The target was a PqqD family protein from Ignavibacteriota, or possibly one domain of it. Its binding site ran along exposed strands and their connecting loops and onto the face of a neighbouring helix. The binder was an antibody Fv, numbered here sequentially along each chain rather than by an antibody scheme. All structures and outcomes below were predicted by a model, and none was tested experimentally.

Target sequence: MSTFFIPENLAVSDSGFLFLPNTGETFSLNEMGRVIFRMLQQKRSEEEIIAEICSEYQVDRSIVSRDVDDFVSQLKNYSLIKVA

Starting Fv: VH: QVHLVQSGAEVKKPGASVKVSCKASGYTSTIELIHWVRQAPGQRLEWMGWIFLGGDTPRYSQKFQDRVTITRDTSASTAYMELSSLRSEDTAVYYCALADFESPHPDLDIWGQGTMVTVSS VL: DIVMTQSPDSLAVSLGERATINCKSSQNVPDRFNGINLLAWYQQKPGQPPKLLFYWASTRASGVPDRFSGSGSGTDFTLTISSLQAEDVAVYYCHQHRRTPVTFGGGTKVEIK

The two are predicted to dock like this:
Amino acid sequence: MSTFFIPENLAVSDSGFLFLPNTGETFSLNEMGRVIFRMLQQKRSEEEIIAEICSEYQVDRSIVSRDVDDFVSQLKNYSLIKVA
Amino acid sequence: QVHLVQSGAEVKKPGASVKVSCKASGYTSTIELIHWVRQAPGQRLEWMGWIFLGGDTPRYSQKFQDRVTITRDTSASTAYMELSSLRSEDTAVYYCALADFESPHPDLDIWGQGTMVTVSS
Amino acid sequence: DIVMTQSPDSLAVSLGERATINCKSSQNVPDRFNGINLLAWYQQKPGQPPKLLFYWASTRASGVPDRFSGSGSGTDFTLTISSLQAEDVAVYYCHQHRRTPVTFGGGTKVEIK
Repeated sequence: MSTFFIPENLAVSDSGFLFLPNTGETFSLNEMGRVIFRMLQQKRSEEEIIAEICSEYQVDRSIVSRDVDDFVSQLKNYSLIKVA
Repeated sequence: QVHLVQSGAEVKKPGASVKVSCKASGYTSTIELIHWVRQAPGQRLEWMGWIFLGGDTPRYSQKFQDRVTITRDTSASTAYMELSSLRSEDTAVYYCALADFESPHPDLDIWGQGTMVTVSS
Repeated sequence: DIVMTQSPDSLAVSLGERATINCKSSQNVPDRFNGINLLAWYQQKPGQPPKLLFYWASTRASGVPDRFSGSGSGTDFTLTISSLQAEDVAVYYCHQHRRTPVTFGGGTKVEIK
């Protein structure tokens, strides 16, 4: 079970852009990315996020799990979240 | 309706410093990111740096890093750009700019009116 | 740094004719998550601050006439004015917001022939 936290100096716009002040890079979030990222900001576990998406969107759990894993992995790779 | 009001034109001698202010009005929330951009007569727009509220950490163009200081006063909804060791080639119009907080993009919707800084002997 | 190169530097076009402005970046402009082209176009008239025309390369900002269009992706972008009007005389700049230093192109001055 992994718990994540958002770096303190990450800028998040209301429209879903992330600005990483220490590198100066801009990242966009699509609609699902914004949904996932908001739950990460609320400190929801990856498993809780998968369950909520499956419930709300009635999508196969294996597909959602893969997509959430990929998204979280990309966030970690770019230092946009950290593992507690 | 958000707009940015900058301080008035300045005339400086080489070696002096200038501090330009940029006051936001019409915002109901704190300015999160403000850019400083200059334009010498007949020349392209040139990004100088920005300051981000969340980290309170400025980032500067490498060209200006040794001479520029960008700060802000959140209580006054005002940002400042100070450029030191002025030279004649620093003669330019200096702009502050930001994205509207309701915009779906990070690009610069809102620009101040510009502040002309003239550096001459 | 991402260098933005515009061509031509200046362009004289008869009223009602098409004006085409090109912008090339030295590095990819799309963001690494969703591939959104973090490329904007600005119009600047004498004595005025720049005005945002397009964001995401091809999305028209509010109040921008239909005769303007933006296109391109990756490193190659185009701003087109399909039928030049007198009020379109200005300098046009492309700009990337992919990473700092966020950079402008050299500008293209559009004039009436």

In the starting complex, the heavy chain lay over the target stretch from A11 to G24, which includes the aromatic residues F17 and F19. Light-chain CDR-L3 ran alongside target G24 to T26, while CDR-L1 covered target F27 and S28 and reached the helix bearing F71, Q74, L75 and Y78. Each variant was compared with the parent, the best design up to that point.

The first variant was heavy-chain G54R, in CDR-H2, where the glycine had no consistent contact with the target. It ranked about level with the parent and was not kept. The arginine only grazed target V12 and D14, suggesting that a positive charge at this edge found no firm partner, even with an aspartate nearby.

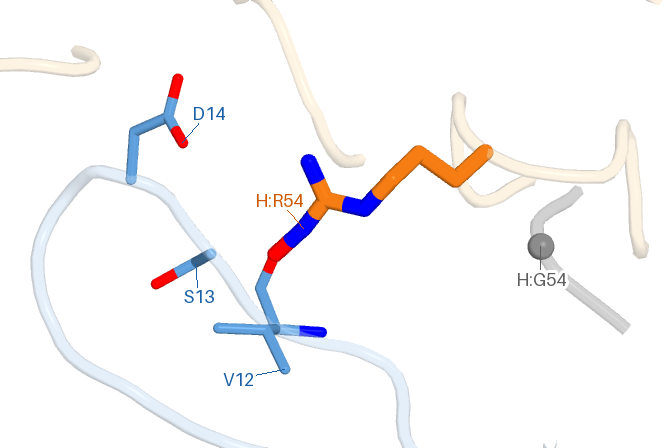
Heavy-chain G54R beside target V12, S13 and D14, with the old side chain in gray, the new one in orange and target residues in blue. Throughout, dashed lines are the polar contacts of just the one model drawn; the text goes by what most predictions agree on, which may be fewer bonds.

Heavy-chain P106F + light-chain F33D changed both ends of the interface. The CDR-H3 proline had rested on target F17 and F19, and the CDR-L1 phenylalanine had sat among target F27, L29, F71, Q74, L75, Y78 and L80. By the model, this variant was far less likely to bind, and it could not be placed reliably. A carboxylate in that largely hydrophobic pocket would lose its water with little in return, although the bulky replacement for proline may also have contributed.

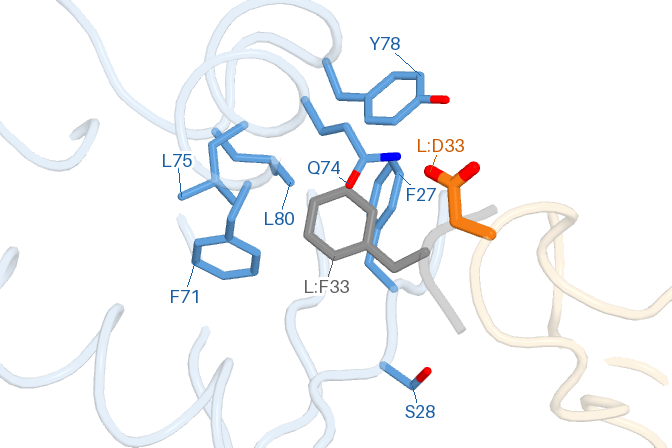
Light-chain F33D, overlaid on the parent's pose, with target F27, S28, F71, Q74, L75, Y78 and L80.

Heavy-chain P106A altered only the proline that lay against target F17 and F19. The variant ranked lower. Alanine still met F17 but no longer reached F19, and light-chain H97 lost a hydrogen bond to target T26. The proline ring probably supplied both nonpolar surface and a useful restraint on the loop.

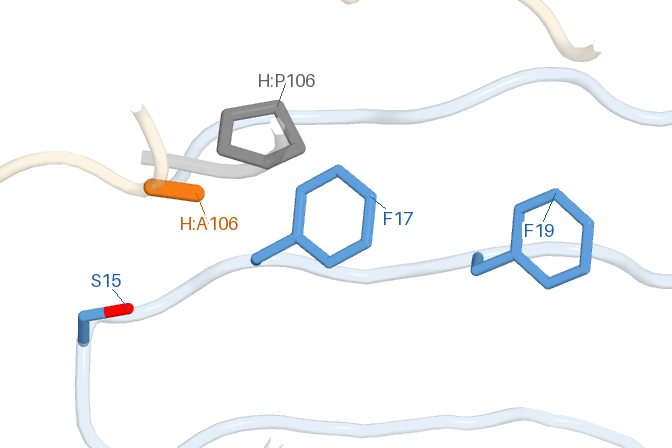
Heavy-chain P106A with target S15, F17 and F19.

Light-chain L38N + R98Y replaced a CDR-L1 leucine that touched target T26 and a CDR-L3 arginine that formed a salt bridge with target E25 and paired its backbone with that of T26. The model judged the variant less likely to bind. Neither new residue held a steady contact, and the pose shifted, costing light-chain N34 its bond to the backbone of target S28 and heavy-chain R59 its bond to that of P21. Losing either the charge pair or the leucine's packing could have loosened the hold on this strand.

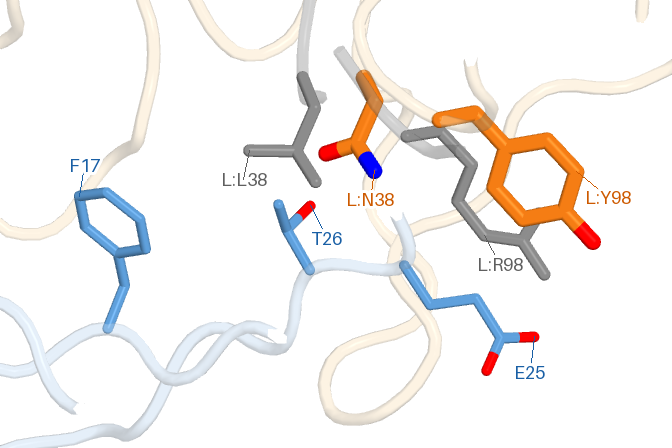
Light-chain R98Y and L38N with target F17, E25 and T26.

Next came light-chain D31N + H97N. The aspartate had lain against target F27 and S28, hydrogen bonding to the serine's side chain and backbone, while the histidine had touched target F19 and bonded to T26. This variant ranked below the parent and gave no dependable pose. Asparagine has neither aspartate's charge nor histidine's ring, so either substitution might have weakened the fit.

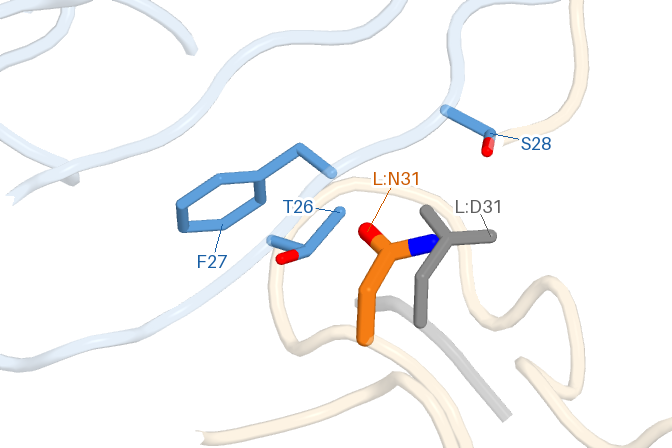
Light-chain D31N with target T26, F27 and S28.

Light-chain N34F put an aromatic ring in place of a CDR-L1 amide that hydrogen bonded to the side chain and backbone of target S28. The result was less likely to bind, by the model. The ring found target L29, N30 and F71, but the asparagine's bonds were gone, and light-chain D31 also lost its packing and side-chain bond with S28. The added nonpolar contact apparently did not repay the damage to this polar network.

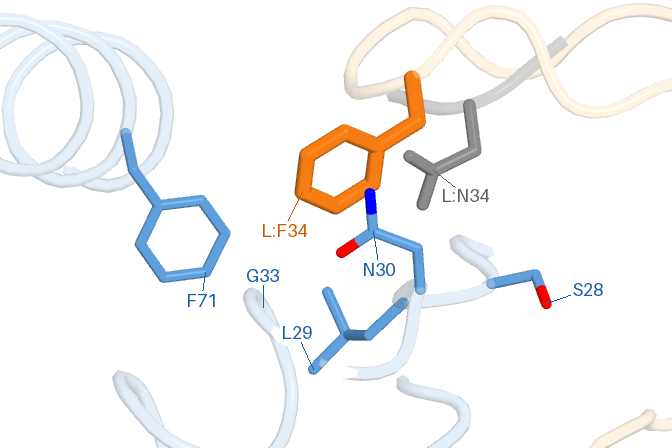
Light-chain N34F with target S28, L29, N30, G33 and F71.

Heavy-chain P104R + light-chain F33D changed a CDR-H3 proline that only brushed target S15 and F17, together with the phenylalanine in the pocket between target F27 and the helix. It ranked far lower, with no trustworthy placement. Both variants carrying F33D had now fallen steeply, which pointed to the charge in the pocket, though each had also removed a CDR-H3 proline.

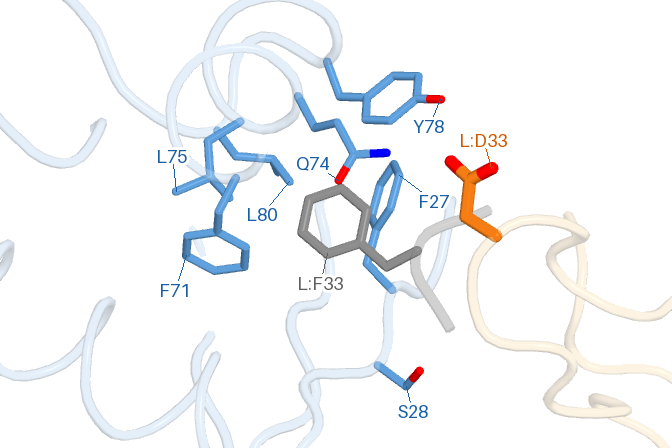
Light-chain F33D superposed on the parent complex, with target F27, S28, F71, Q74, L75, Y78 and L80.

Light-chain A57G + R99I + T100S involved CDR-L2 and CDR-L3. A57 had no regular target contact, R99 skimmed target G24 and E25, and T100 lay against G24 with a backbone-to-backbone hydrogen bond. The variant ranked higher and became the parent. Isoleucine packed against E25, serine preserved the G24 contacts, and glycine stayed clear of the target. Heavy-chain I31 and F101 gained contacts with target S13, and F101 with F17, while light-chain N34 and H97 each gave up a hydrogen bond. A small reseating of the Fv may explain the gain, which could not be assigned to any one substitution.

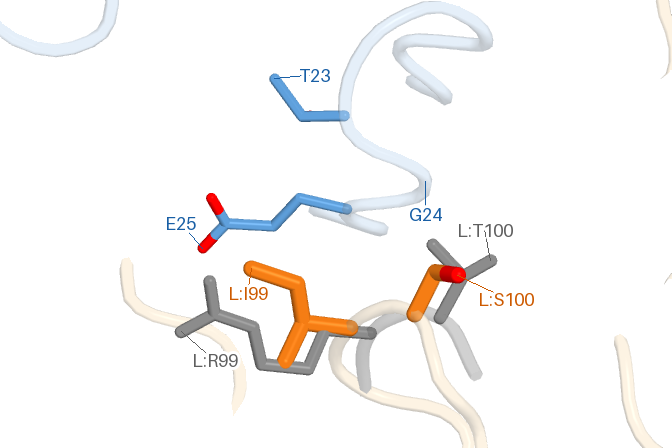
Light-chain T100S and R99I with target T23, G24 and E25.

Heavy-chain E102D shortened an acidic CDR-H3 side chain. In the parent, the glutamate touched target S13, bonded to the backbone of D14 despite their like charges, and bonded through its own backbone to S15. By the model, the variant was more likely to bind, and it was carried forward. Aspartate lay against both S13 and D14 and hydrogen bonded to the backbone of D14 and S15 and to the S15 side chain. The shorter reach seemed to set the carboxylate where this loop could best donate hydrogen bonds, even though the negative D14 remained close.

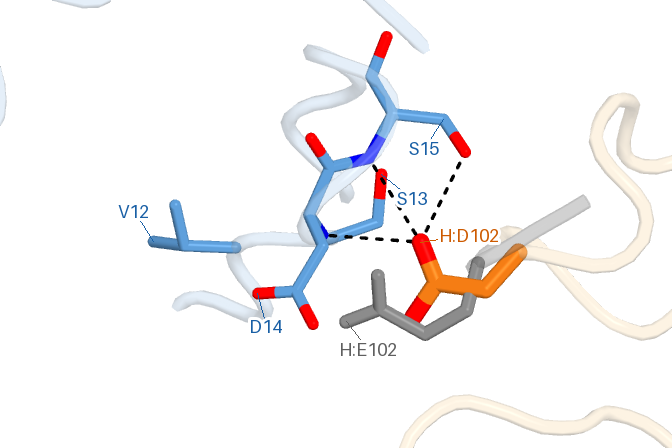
Heavy-chain E102D with target V12, S13, D14 and S15.

Light-chain D31R reversed the charge of the residue that lay against target F27 and hydrogen bonded to S28. It ranked far below the parent, and the model could not settle on a pose. As a lone substitution, it showed how sensitive this position was. A short, charged acceptor probably suited S28 in a way that a long, positive donor could not.

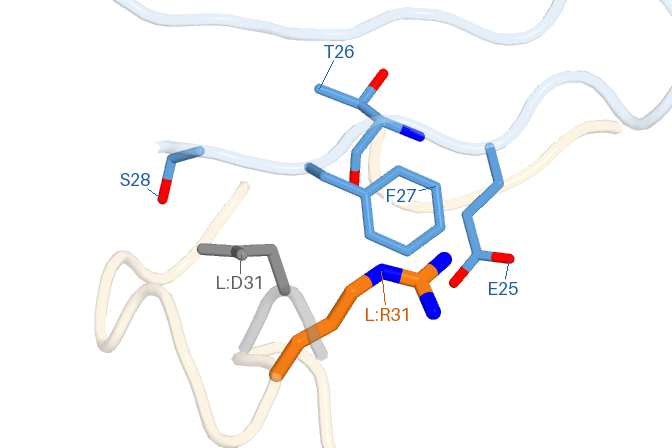
Light-chain D31R, laid onto the parent's pose, with target E25, T26, F27 and S28.

Heavy-chain D102G + light-chain R32G removed the aspartate engaging target S13 to S15 and a CDR-L1 arginine that formed a salt bridge with target E25 and both touched and bonded to Y78. The model rated this variant far less likely to bind. Heavy-chain G102 kept only a backbone bond to S15, and light-chain G32 made just glancing contact with target Q74 and Y78. Anchors at both ends of the site had gone, and the glycines may also have made the loops more flexible.

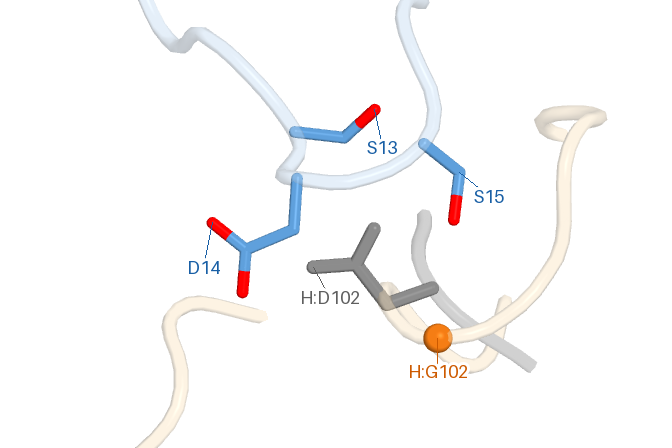
Heavy-chain D102G with target S13, D14 and S15.

In heavy-chain F101V + light-chain D31Y, the residues replaced were a CDR-H3 phenylalanine lying on target F17 and F19 and the aspartate bonded to target S28. The ranking dropped sharply, and no reliable complex emerged. Valine would cover less of the aromatic patch, and tyrosine was probably too large to reproduce the aspartate's bonds. Their separate costs were unknown, but every variant that replaced light-chain D31 had ranked lower.

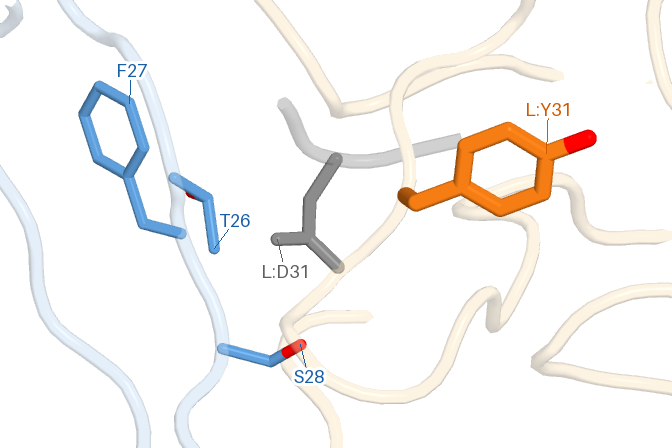
Light-chain D31Y, overlaid on the parent's pose, with target T26, F27 and S28.

Heavy-chain P106I + light-chain L38G + light-chain S100R altered residues that touched target F17, T26 and G24, respectively, the serine also pairing with the G24 backbone. This combination was far less likely to bind, by the model, which left its placement uncertain. Lost proline rigidity, a gap beside T26 and crowding near G24 were all plausible causes, with no contacts to distinguish them.

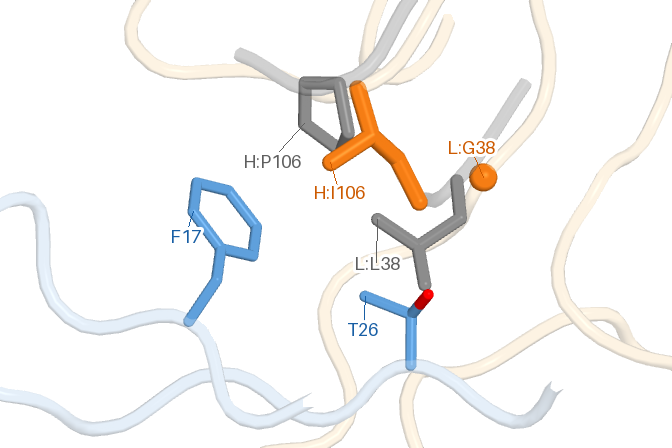
Heavy-chain P106I and light-chain L38G superposed on the parent complex, with target F17 and T26.

Heavy-chain W50M + light-chain I99F exchanged a CDR-H2 tryptophan resting on target F19 and P21 and the isoleucine against target E25. It ranked much lower. Methionine kept F19 but lost P21, while phenylalanine still met E25. Heavy-chain F52 also lost target F19, and heavy-chain I31 lost S13. The broad indole may have helped seat the heavy chain, but these modest changes did not fully explain so large a fall.

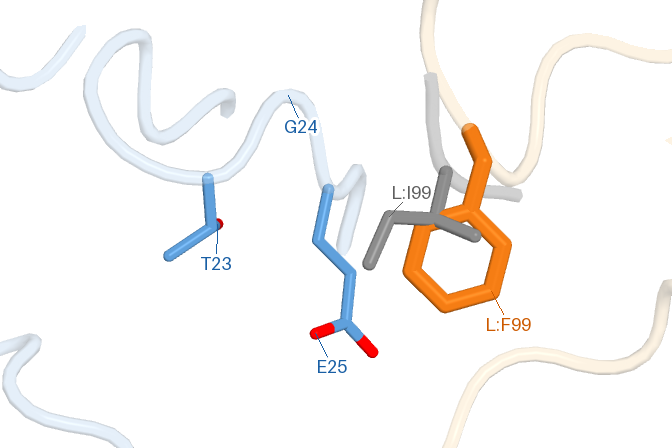
Light-chain I99F with target T23, G24 and E25.

Light-chain R98Q + S100Y changed the arginine that formed a salt bridge with target E25 and the serine beside target G24, both of which bonded to the target through their backbones. The model found the variant much less likely to bind. Those backbone bonds survived, but glutamine offered E25 only a neutral hydrogen bond, and heavy-chain I31, R59 and F101 lost packing against target S13, T23 and F17. Backbone pairing appeared insufficient once the charge was removed and a large ring added.

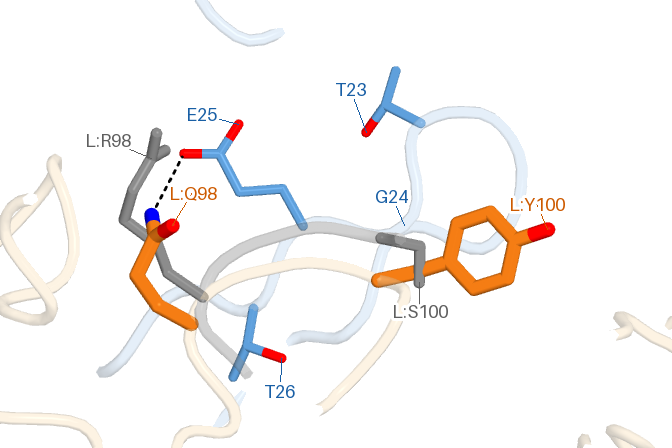
Light-chain R98Q and S100Y with target T23, G24, E25 and T26.

Heavy-chain F52L + light-chain F33L replaced a CDR-H2 phenylalanine touching target A11, F19 and P21 and the CDR-L1 phenylalanine in the pocket beside the target helix. The variant ranked higher and took over as the parent. Heavy-chain L52 only just reached P21, whereas light-chain L33 kept target F27, F71, Q74, L75 and Y78, giving up L29. Light-chain N34 gained a hydrogen bond to target S28. The pocket evidently accepted an aliphatic side chain, and reduced bulk may have let the loops settle, but the contacts did not show which substitution helped.

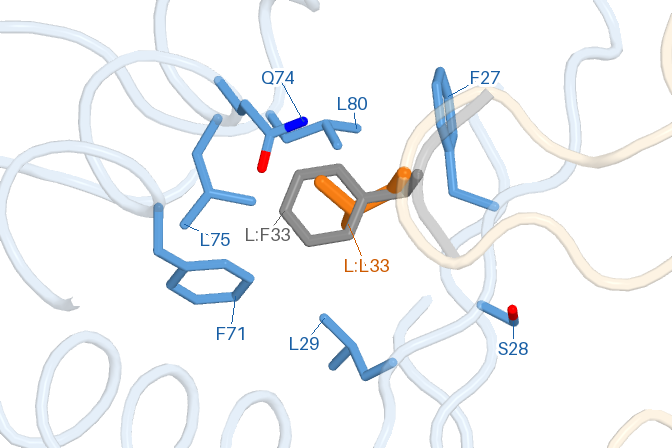
Light-chain F33L with target F27, S28, L29, F71, Q74, L75 and L80.

Heavy-chain D102E + light-chain R98Y + light-chain S100G changed the aspartate bonded to target D14 and S15, the arginine paired with target E25 and T26, and the serine against target G24. By the model, it was far less likely to bind. Glutamate merely brushed S15, tyrosine lost both the salt bridge and the backbone bond, and glycine kept only its backbone bond to G24. The fall agreed with the earlier preference for aspartate at heavy-chain 102 and with the lower rank of the other variants lacking light-chain R98, although that arginine was never changed alone.

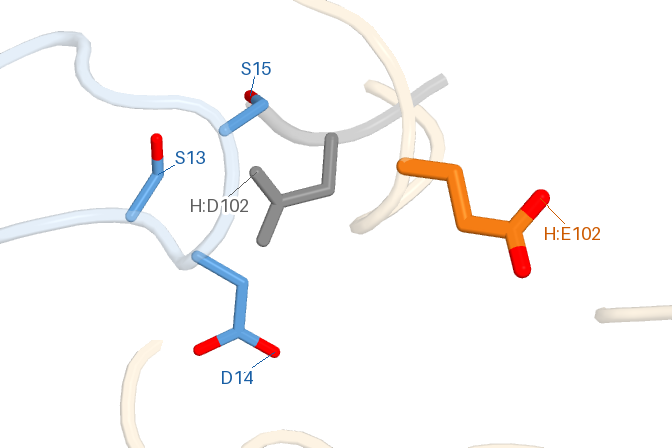
Heavy-chain D102E with target S13, D14 and S15.

The best design overall carried heavy-chain F52L + E102D and light-chain F33L + A57G + R99I + T100S. It ranked far higher than the starting Fv, and its interface was predicted with confidence.

Final Fv: VH: QVHLVQSGAEVKKPGASVKVSCKASGYTSTIELIHWVRQAPGQRLEWMGWILLGGDTPRYSQKFQDRVTITRDTSASTAYMELSSLRSEDTAVYYCALADFDSPHPDLDIWGQGTMVTVSS VL: DIVMTQSPDSLAVSLGERATINCKSSQNVPDRLNGINLLAWYQQKPGQPPKLLFYWGSTRASGVPDRFSGSGSGTDFTLTISSLQAEDVAVYYCHQHRISPVTFGGGTKVEIK

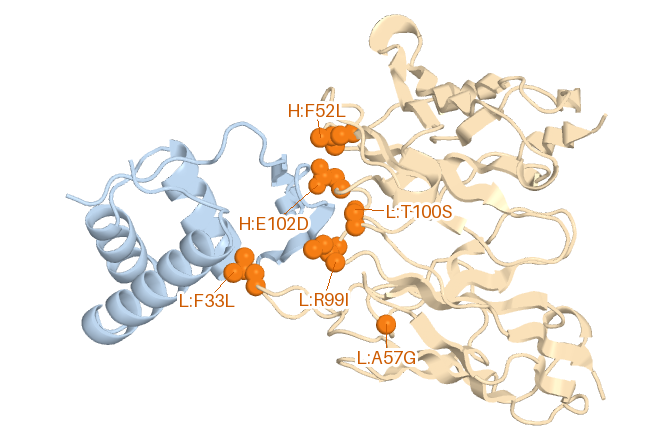
The whole final complex, with the target in pale blue, the binder in pale orange and side chains that differ from the start as orange spheres.

The predictions favored a binder with short polar side chains at two places on this target. One was the S13 to S15 turn, where aspartate outranked glutamate at heavy-chain 102. The other was S28, met by light-chain D31 and N34, where arginine and phenylalanine, respectively, each lowered the rank on their own. Between them, the favored designs paired the light-chain R98 and S100 backbones with target T26 and G24, offered target E25 the positive charges of light-chain R32 and R98, and set light-chain L38 against T26.

They also favored nonpolar cover in two regions: heavy-chain W50, F101 and P106 over target F17, F19 and P21, and a hydrophobic residue such as leucine at light-chain 33, between target F27 and the helix. Alanine at heavy-chain 106 was a predicted loss in isolation. On evidence from combined substitutions only, the predictions also argued against an acid in the helix-side pocket, removal of the arginines facing E25, large side chains at light-chain 100, and smaller ones at heavy-chain 50 and 101 or light-chain 38.